Side-chain substitutions in a nanobody against a DUF86 domain-containing protein

The target is a DUF86 domain-containing protein from a marine sediment metagenome.

Target sequence: MAEQKALQKLLEQLEEHLLTIDQMSFTLEELLSSIDIQHLIERRLQLSIEICIDIASHVAAEKKLPGRERAADVFLLLGKHKIIDEKLAEKLARAVGFRNILIHEYAKINHHLVYHYYEQDLDDLRKFAQQIGNKFL

Starting nanobody, numbered sequentially along the chain like the target: QVQLQESGGGLVQPGGSLRLSCIASGRTSSIYIVGWFRQVPGKERTFVSGILWESDTPYYVNSVKGRFTISRDRAKNTVYLQMNSLKPEDTAVYYCAAYDYRLDKRYWGQGTQVTVSS

Structure prediction before any mutation:
């Protein structure tokens, strides 16, 4: 009951952040030429991935799954235990890699990588939310 | 842990070409991106080009776009940087770097000197 409400709130927060990204529209050229767009999309992507990490950590803790030391490994753990598809788990583990690059290399971030993620990989976060919601709510 | 070994640097005239190689050995299954950085004495290393390990998607900074090509030979675990139309401002030590997303760790090679001069 309280655990389902906590998970539902996290899923709602993720959906809210994904909607703010959906409201953005820009070309690669616009991203490369606007520091405001760069900062906004990078922050929104980072926060969305962090909420996914929080969701995965919450589920892994509730299921008492061992081996939760690193964020990327938590997604792989969910895949191993068939809580989410293994292919999706691998994509989310790589999303942690993307998020870590945003945090640690912000002065030298390759904005082509940001645009690629914004354009092609964002749907993985929606699929994650869908599979978690279907499984537990 | 991954070890990186660069080769292929040297002295070349403006307009010339060089091909850099980076051999990755050890555990590469959780590498996210491999890339090339370059450093001029007294300045920080700056990103030049990278390739996503899973998809082979290439990335370039604008100053090298159209002149440099990054590629990968999966069988040899080797990343190449073909550098064409070289300019004096391309002179630098070039470093190969790999990022492991499961360990949250970046690995560097020892660097290879590229000098573009008359």
């Amino acid at each position: 009951m309280a655990e389902q409400k906590a998970l539902q709130k996290l899923l709602e927060q993720l959906e809210e952040h994904l909607l703010t990204i959906d409201q953005m529209s820009f070309t690669l050229e616009e991203l490369l030429s606007s520091i405001d767009i760069q900062h906004l999309i990078e922050r929104r992507l980072q926060l969305s991935i962090e909420i996914c990490i929080d969701i995965a950590s919450h589920v892994a803790a509730e299921k008492k799954l061992p081996g939760r030391e690193r964020a990327a490994d938590v997604f792989l753990l969910l895949g191993k235990h068939k809580i989410i598809d293994e292919k999706l788990a691998e994509k989310l583990a790589r999303a942690v890699g993307f998020r870590n690059i945003l945090i640690h290399e912000y002065a030298k971030i390759n904005h082509h990588l940001v645009y690629h993620y914004y354009e092609q990989d964002l749907d993985d976060l929606r699929k994650f939310a869908q599979q978690i919601g279907n499984k537990f709510l | 842990q991954v070890q990186l070994q660069e080769s292929g640097g040297g002295l070349v005239q403006p307009g010339g070409s060089l091909r850099l190689s980076c051999i990755a050995s050890g555990r590469t299954s959780s590498i996210y991106i491999v890339g090339w950085f370059r450093q001029v004495p007294g300045k920080e290393r700056t990103f030049v080009s990278g390739i996503l390990w899973e998809s082979d998607t290439p990335y370039y900074v604008n100053s090298v776009k159209g002149r440099f090509t990054i590629s990968r030979d999966r069988a040899k675990n080797t990343v190449y940087l073909q550098m064409n139309s070289l300019k004096p401002e391309d002179t630098a030590v070039y470093y190969c770097a790999a990022y492991d997303y499961r360990l949250d760790k970046r690995y560097w090679g020892q660097g290879t000197q590229v000098t573009v001069s008359s």

All structures here are computed, and whether a substitution strengthens, weakens or maintains binding is likewise calculated rather than measured.

The first variant puts tryptophan in place of Tyr59, in the nanobody's CDR2, and is expected to enhance affinity. The tyrosine lies against the target's Asn110, His112 and Leu113. Tryptophan gives up Asn110 but keeps the histidine and leucine, which may suit its broad, mostly nonpolar ring. The surroundings shift too: the binder's Leu52 moves from target Leu113 to His116, Thr57 also reaches His116, and the backbone of Tyr60 hydrogen-bonds to His112. Meanwhile, binder Glu54 loses its salt bridge with target Arg94, and binder Tyr99 its hydrogen bond to Asn100. The gain probably reflects the balance of these changes, and Trp59 is carried forward.

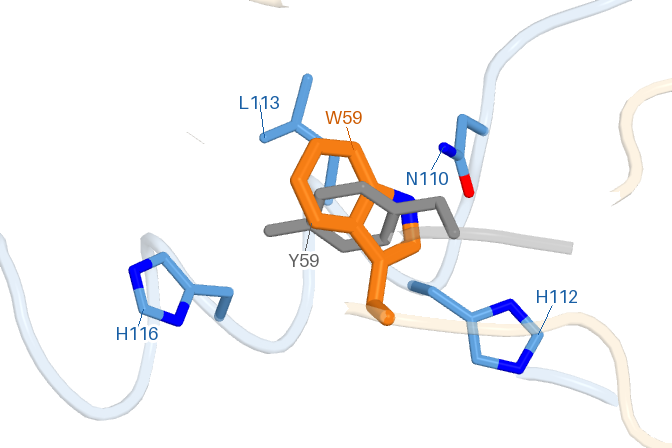
Tryptophan (orange) in place of binder Tyr59 (gray), with target Asn110, His112, Leu113 and His116 in blue. Only one of the repeated predictions is pictured each time, with dashes for its possible hydrogen bonds; the text goes by what most predictions agree on, which may be fewer bonds.

The next variant has phenylalanine in place of Trp59 and glutamate in place of Leu103, in CDR3. It comes out ahead in the prediction. Phenylalanine covers target His116 as well as His112 and Leu113, while Glu103, like the leucine, only grazes target Arg70. The Glu54 salt bridge and Tyr99 hydrogen bond return, and Leu52 moves back to Leu113, although binder Ile33 loses that leucine and Tyr60 its bond to His112. The smaller ring may fit this helical patch more easily, but its effect cannot be separated from the glutamate's. Both substitutions are kept.

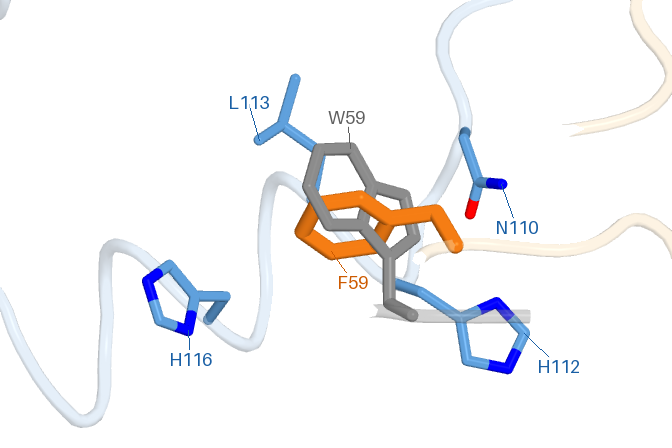
Phenylalanine in place of binder Trp59, with target Asn110, His112, Leu113 and His116.

With tyrosine in place of Phe59 and tyrosine in place of CDR3's Lys105, predicted affinity is much lower than for the best design so far. Tyr59 still rests on the target's His112 and Leu113 but lets go of His116. Neither side chain at binder position 105 touches the target consistently. The added hydroxyl at 59 may be poorly accommodated, though replacing the lysine could also alter the loop or its charge. Neither change is retained.

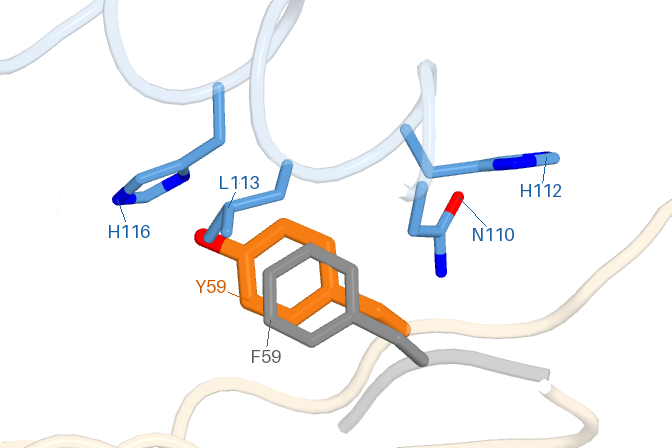
Tyrosine in place of binder Phe59, with target Asn110, His112, Leu113 and His116.

Histidine in place of Arg106, also in CDR3, leaves predicted affinity about the same. In the best design so far, this arginine lies against the target's Tyr106, a loop residue that happens to share its number. The shorter histidine hardly reaches it, but the binder's framework picks up contacts, Phe37 with target Tyr106 and Phe47 with Ile109. These may offset the loss. Arginine stays for now.

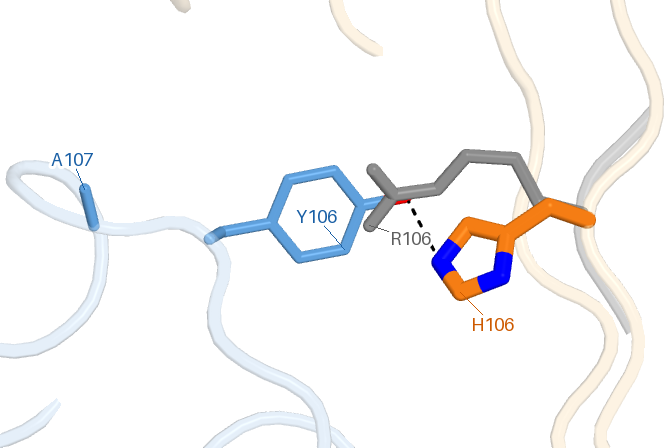
Histidine in place of binder Arg106, with target Tyr106 and Ala107.

A variant with histidine in place of CDR3's Tyr101 is expected to be a much weaker binder. The tyrosine packs against Ala93 and Arg94 on a target helix. Histidine keeps both neighbors and even adds a hydrogen bond to the Ala93 backbone, so the contacts alone do not explain the drop. Perhaps the smaller, more polar ring covers the alanine and the arginine's hydrocarbon stem less well. A new hydrogen bond need not be a net gain, because both partners must first give up bonds to water. Tyr101 remains.

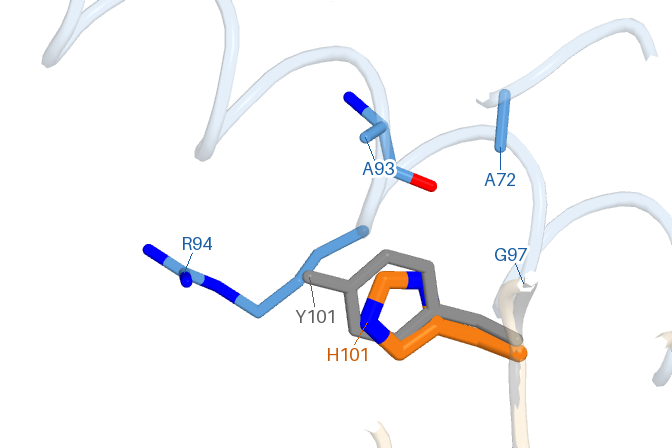
Histidine in place of binder Tyr101, with target Ala72, Ala93, Arg94 and Gly97.

Combining tyrosine in place of Phe59 with asparagine in place of Arg106 gives a variant that falls far behind in the prediction. This time Tyr59 keeps the target's His112, Leu113 and His116, and the asparagine both packs against and hydrogen-bonds to target Tyr106. Nothing in these contacts accounts for the decline. Tyrosine at 59 is common to this variant and the earlier one carrying Tyr105, which casts suspicion on its hydroxyl, but neither tests it alone. The pair is dropped.

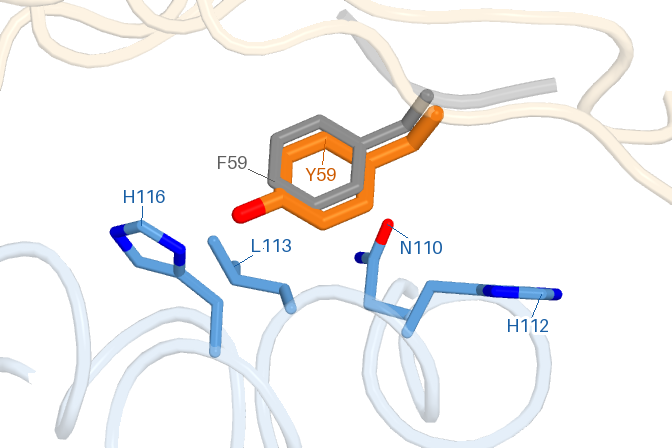
Tyrosine in place of binder Phe59, with target Asn110, His112, Leu113 and His116.

Tyrosine in place of Glu103 is expected to leave affinity essentially unchanged. The ring packs against target Arg70, which the glutamate only brushes, while binder Leu52 loses its packing with Leu113. Aromatic rings often pair well with arginine, but no net benefit appears here. Since such different side chains perform alike, position 103 seems tolerant. The glutamate is retained.

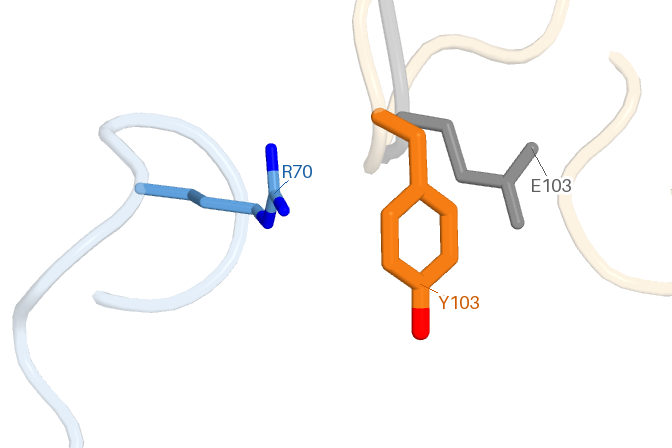
Tyrosine in place of binder Glu103, with target Arg70.

Glutamine in place of Phe59 comes out roughly level with the best design so far. It packs on the target's His112 and Leu113 and hydrogen-bonds to the Leu113 backbone. It no longer covers His116, but binder Leu52 takes up that contact, and binder Tyr32 reaches Leu113. Position 59 therefore does not seem to require a ring, or to exclude polar groups: a flexible amide may find a partner where tyrosine's rigidly held hydroxyl cannot. Phe59 stays.

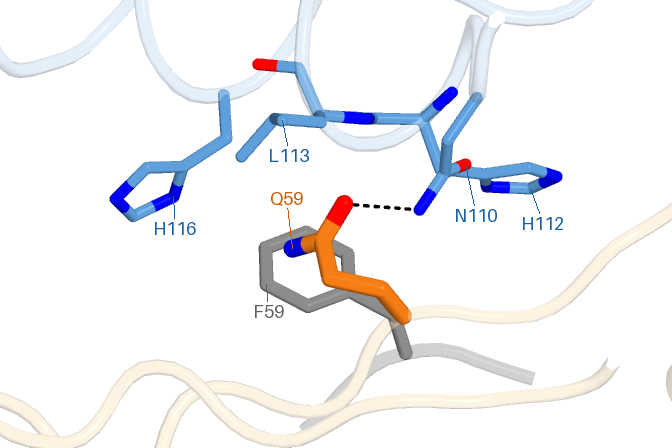
Glutamine in place of binder Phe59, with target Asn110, His112, Leu113 and His116.

Predicted affinity is higher with glutamate in place of Asp104 and glutamate in place of Arg106, both in CDR3. The aspartate sits against target Asn100, whereas the longer Glu104 reaches Arg70. Glu106 keeps the packing on target Tyr106. Elsewhere, binder Tyr99 now packs against Asn100, and the Tyr60 backbone regains its hydrogen bond to His112. A more negative loop may suit the neighborhood of Arg70, although neither glutamate forms a salt bridge, and neither can be credited alone. Both join the best design so far.

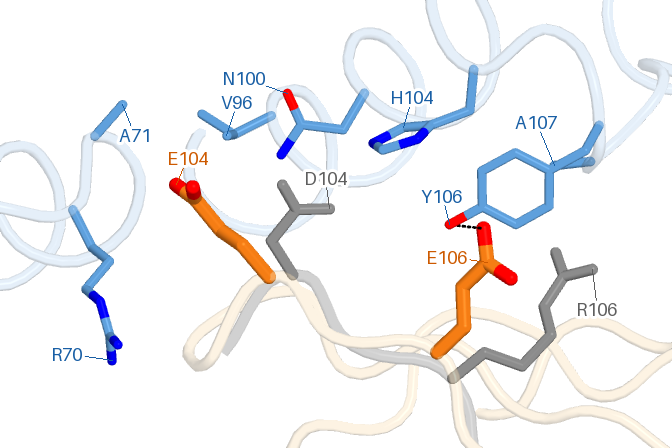
Glutamates in place of binder Asp104 and Arg106, with target Arg70, Ala71, Val96, Asn100, His104, Tyr106 and Ala107.

Glycine in place of Leu52, in CDR2, is expected to reduce affinity sharply. At this stage the leucine only lightly touches the target's Leu113 and His116, and glycine makes no lasting contact. Binder Glu104 also loses Arg70, while Phe37 gains target Ala107 and Thr57 gains His116. The drop is large for so light a contact, suggesting that the leucine fills space or supports the shape of CDR2, which glycine would leave more flexible. Leu52 is kept.

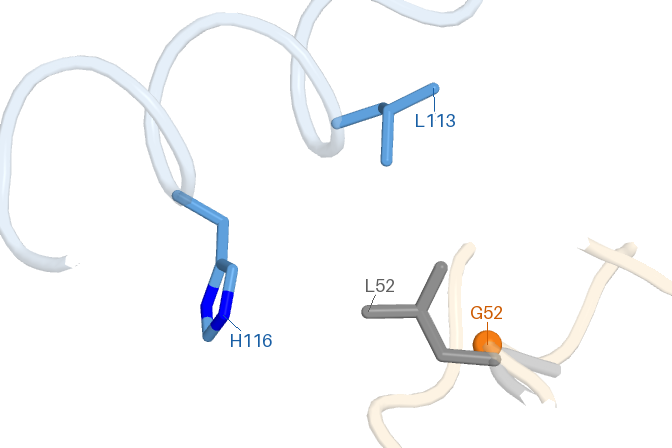
Glycine in place of binder Leu52, with target Leu113 and His116.

The variant with aspartate in place of Tyr32, in CDR1, and threonine in place of Tyr99, in CDR3, is far inferior by the score. Tyr32 spreads across the target's Arg94, Gly97, Phe98 and Ile101, while Tyr99 covers Gly97, Asn100 and Ile101 and hydrogen-bonds to the asparagine. After the substitutions, the nanobody cannot be placed reliably on the target, so there are no new contacts to interpret. Short polar side chains probably cannot cover this largely nonpolar helix face, where glycine leaves room for a ring to lie close. The loss cannot be divided between the two changes, and both are discarded.

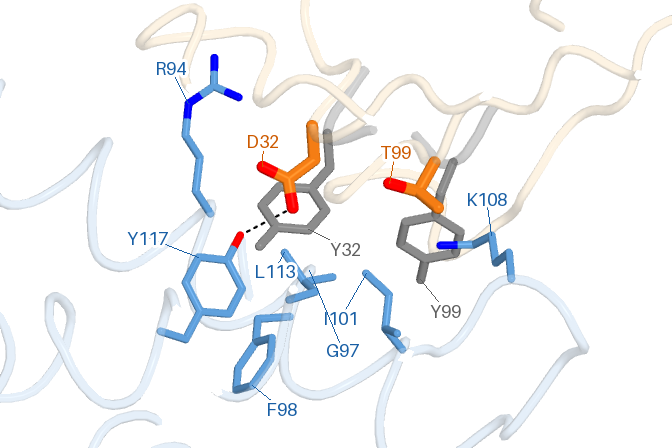
Aspartate in place of binder Tyr32 and threonine in place of Tyr99, with target Arg94, Gly97, Phe98, Ile101, Lys108, Leu113 and Tyr117.

Aspartate in place of Ser55, in CDR2, makes little difference to predicted affinity. Neither residue holds a steady contact with the target, so the added charge probably just faces water. The serine remains.

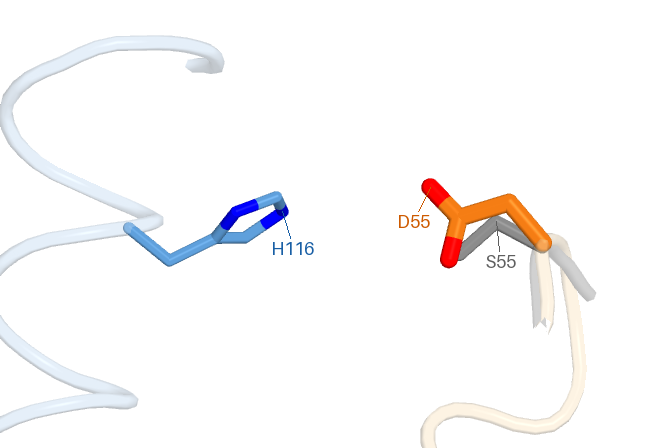
Aspartate in place of binder Ser55, with target His116.

With lysine in place of Tyr32, the nanobody is expected to be a far weaker binder. The tyrosine's seat on target Arg94, Gly97, Phe98 and Ile101 gives way to an uncertain binding position. Here the change stands alone, so the loss can be traced to position 32. Lysine could be repelled by Arg94, but the variant containing aspartate also fares badly, making the missing aromatic surface a plausible shared cause. Tyr32 stays.

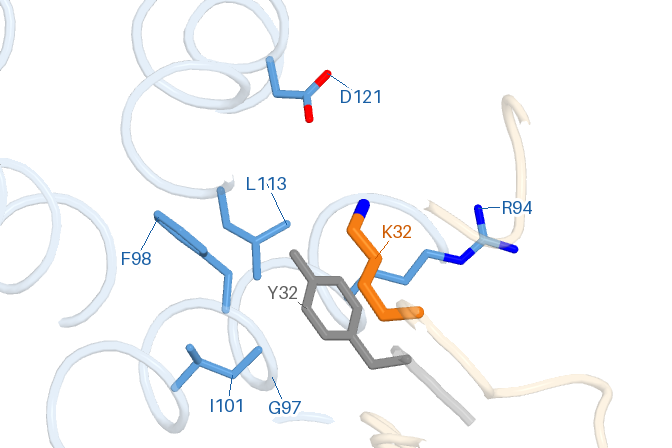
Lysine in place of binder Tyr32, with target Arg94, Gly97, Phe98, Ile101, Leu113 and Asp121.

Tyrosine in place of Leu52 also yields a much lower predicted affinity. The leucine skims target Leu113 and His116, whereas with tyrosine the model finds no dependable arrangement of the complex. Taken with the glycine result, this suggests a space that suits a medium-sized nonpolar side chain, left empty by glycine and crowded by a rigid ring. Leucine is again retained.

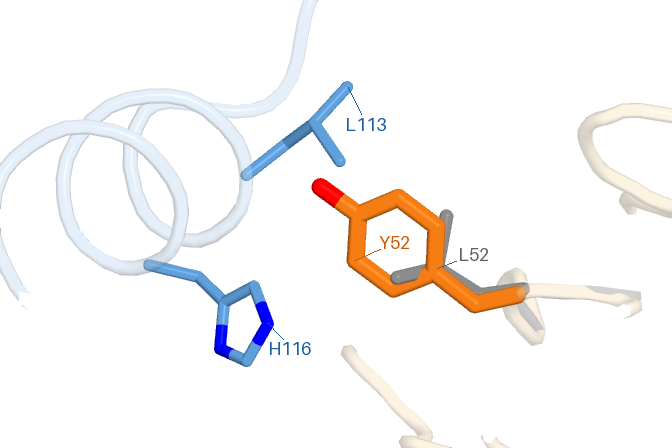
Tyrosine in place of binder Leu52, with target Leu113 and His116.

Phenylalanine in place of Tyr99 is expected to enhance affinity. Removing the hydroxyl ends the hydrogen bond to target Asn100, and the packing on Gly97 and Asn100 goes too. The ring keeps Ile101 and now meets target Tyr106, while binder Glu104 loses its packing on Arg70. Freed of its polar tip, the ring may settle better between hydrophobic neighbors, a fit apparently worth more than the hydrogen bond. Phe99 is carried forward.

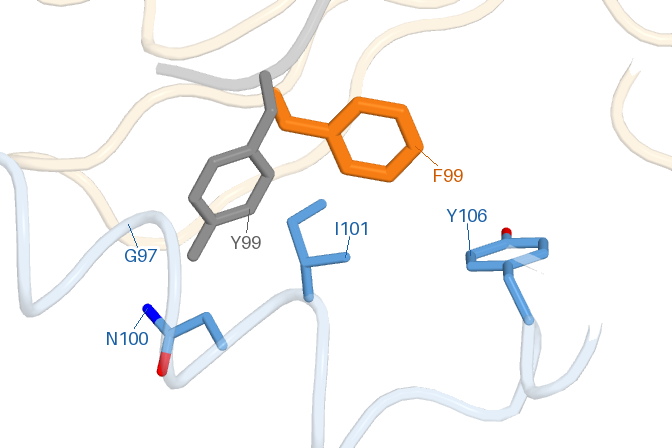
Phenylalanine in place of binder Tyr99, with target Gly97, Asn100, Ile101 and Tyr106.

This is the best design overall. It carries Phe59, Phe99, Glu103, Glu104 and Glu106, has a confidently modelled interface, and comes out far ahead of the starting nanobody in the prediction.

Its sequence is: QVQLQESGGGLVQPGGSLRLSCIASGRTSSIYIVGWFRQVPGKERTFVSGILWESDTPFYVNSVKGRFTISRDRAKNTVYLQMNSLKPEDTAVYYCAAFDYREEKEYWGQGTQVTVSS

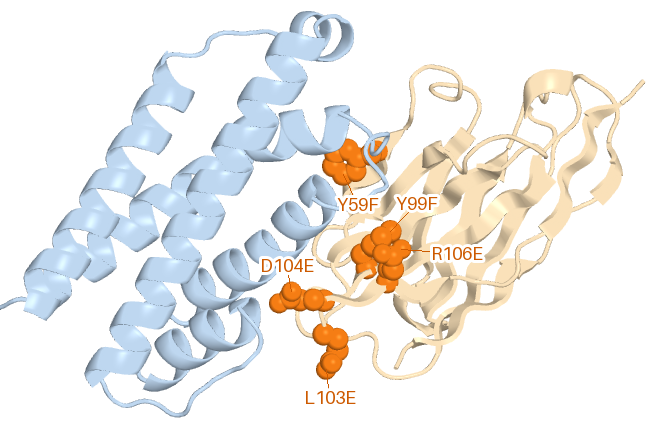
The whole final complex, with the target in pale blue, the binder in pale orange and the side chains that differ from the start as orange spheres.

The predictions favor a binder that lays aromatic rings along the target helix from Ala93 to Ile101: Tyr101 on Ala93 and Arg94, Tyr32 on Arg94, Gly97, Phe98 and Ile101, and Phe99 between Ile101 and the target's Tyr106. At the target's His112, Leu113 and His116, they favor phenylalanine at binder position 59, with glutamine about as good, and leucine alongside at 52.

Around this core, they favor the glutamate pair at binder positions 104 and 106, which in the final model hydrogen-bond to the target's Ala71 backbone and Tyr106, respectively. Binder Arg102 forms a salt bridge with target Asp73, and framework Phe37, Phe47 and Trp108 cover the target loop from Tyr106 to Asn110, though none of these binder residues is varied here. Positions 55 and 103 appear tolerant. The predictions argue against a charged residue at 32, histidine at 101, glycine or tyrosine at 52 and, less certainly, tyrosine at 59. They also caution against trading a well-fitted ring for an extra hydrogen bond.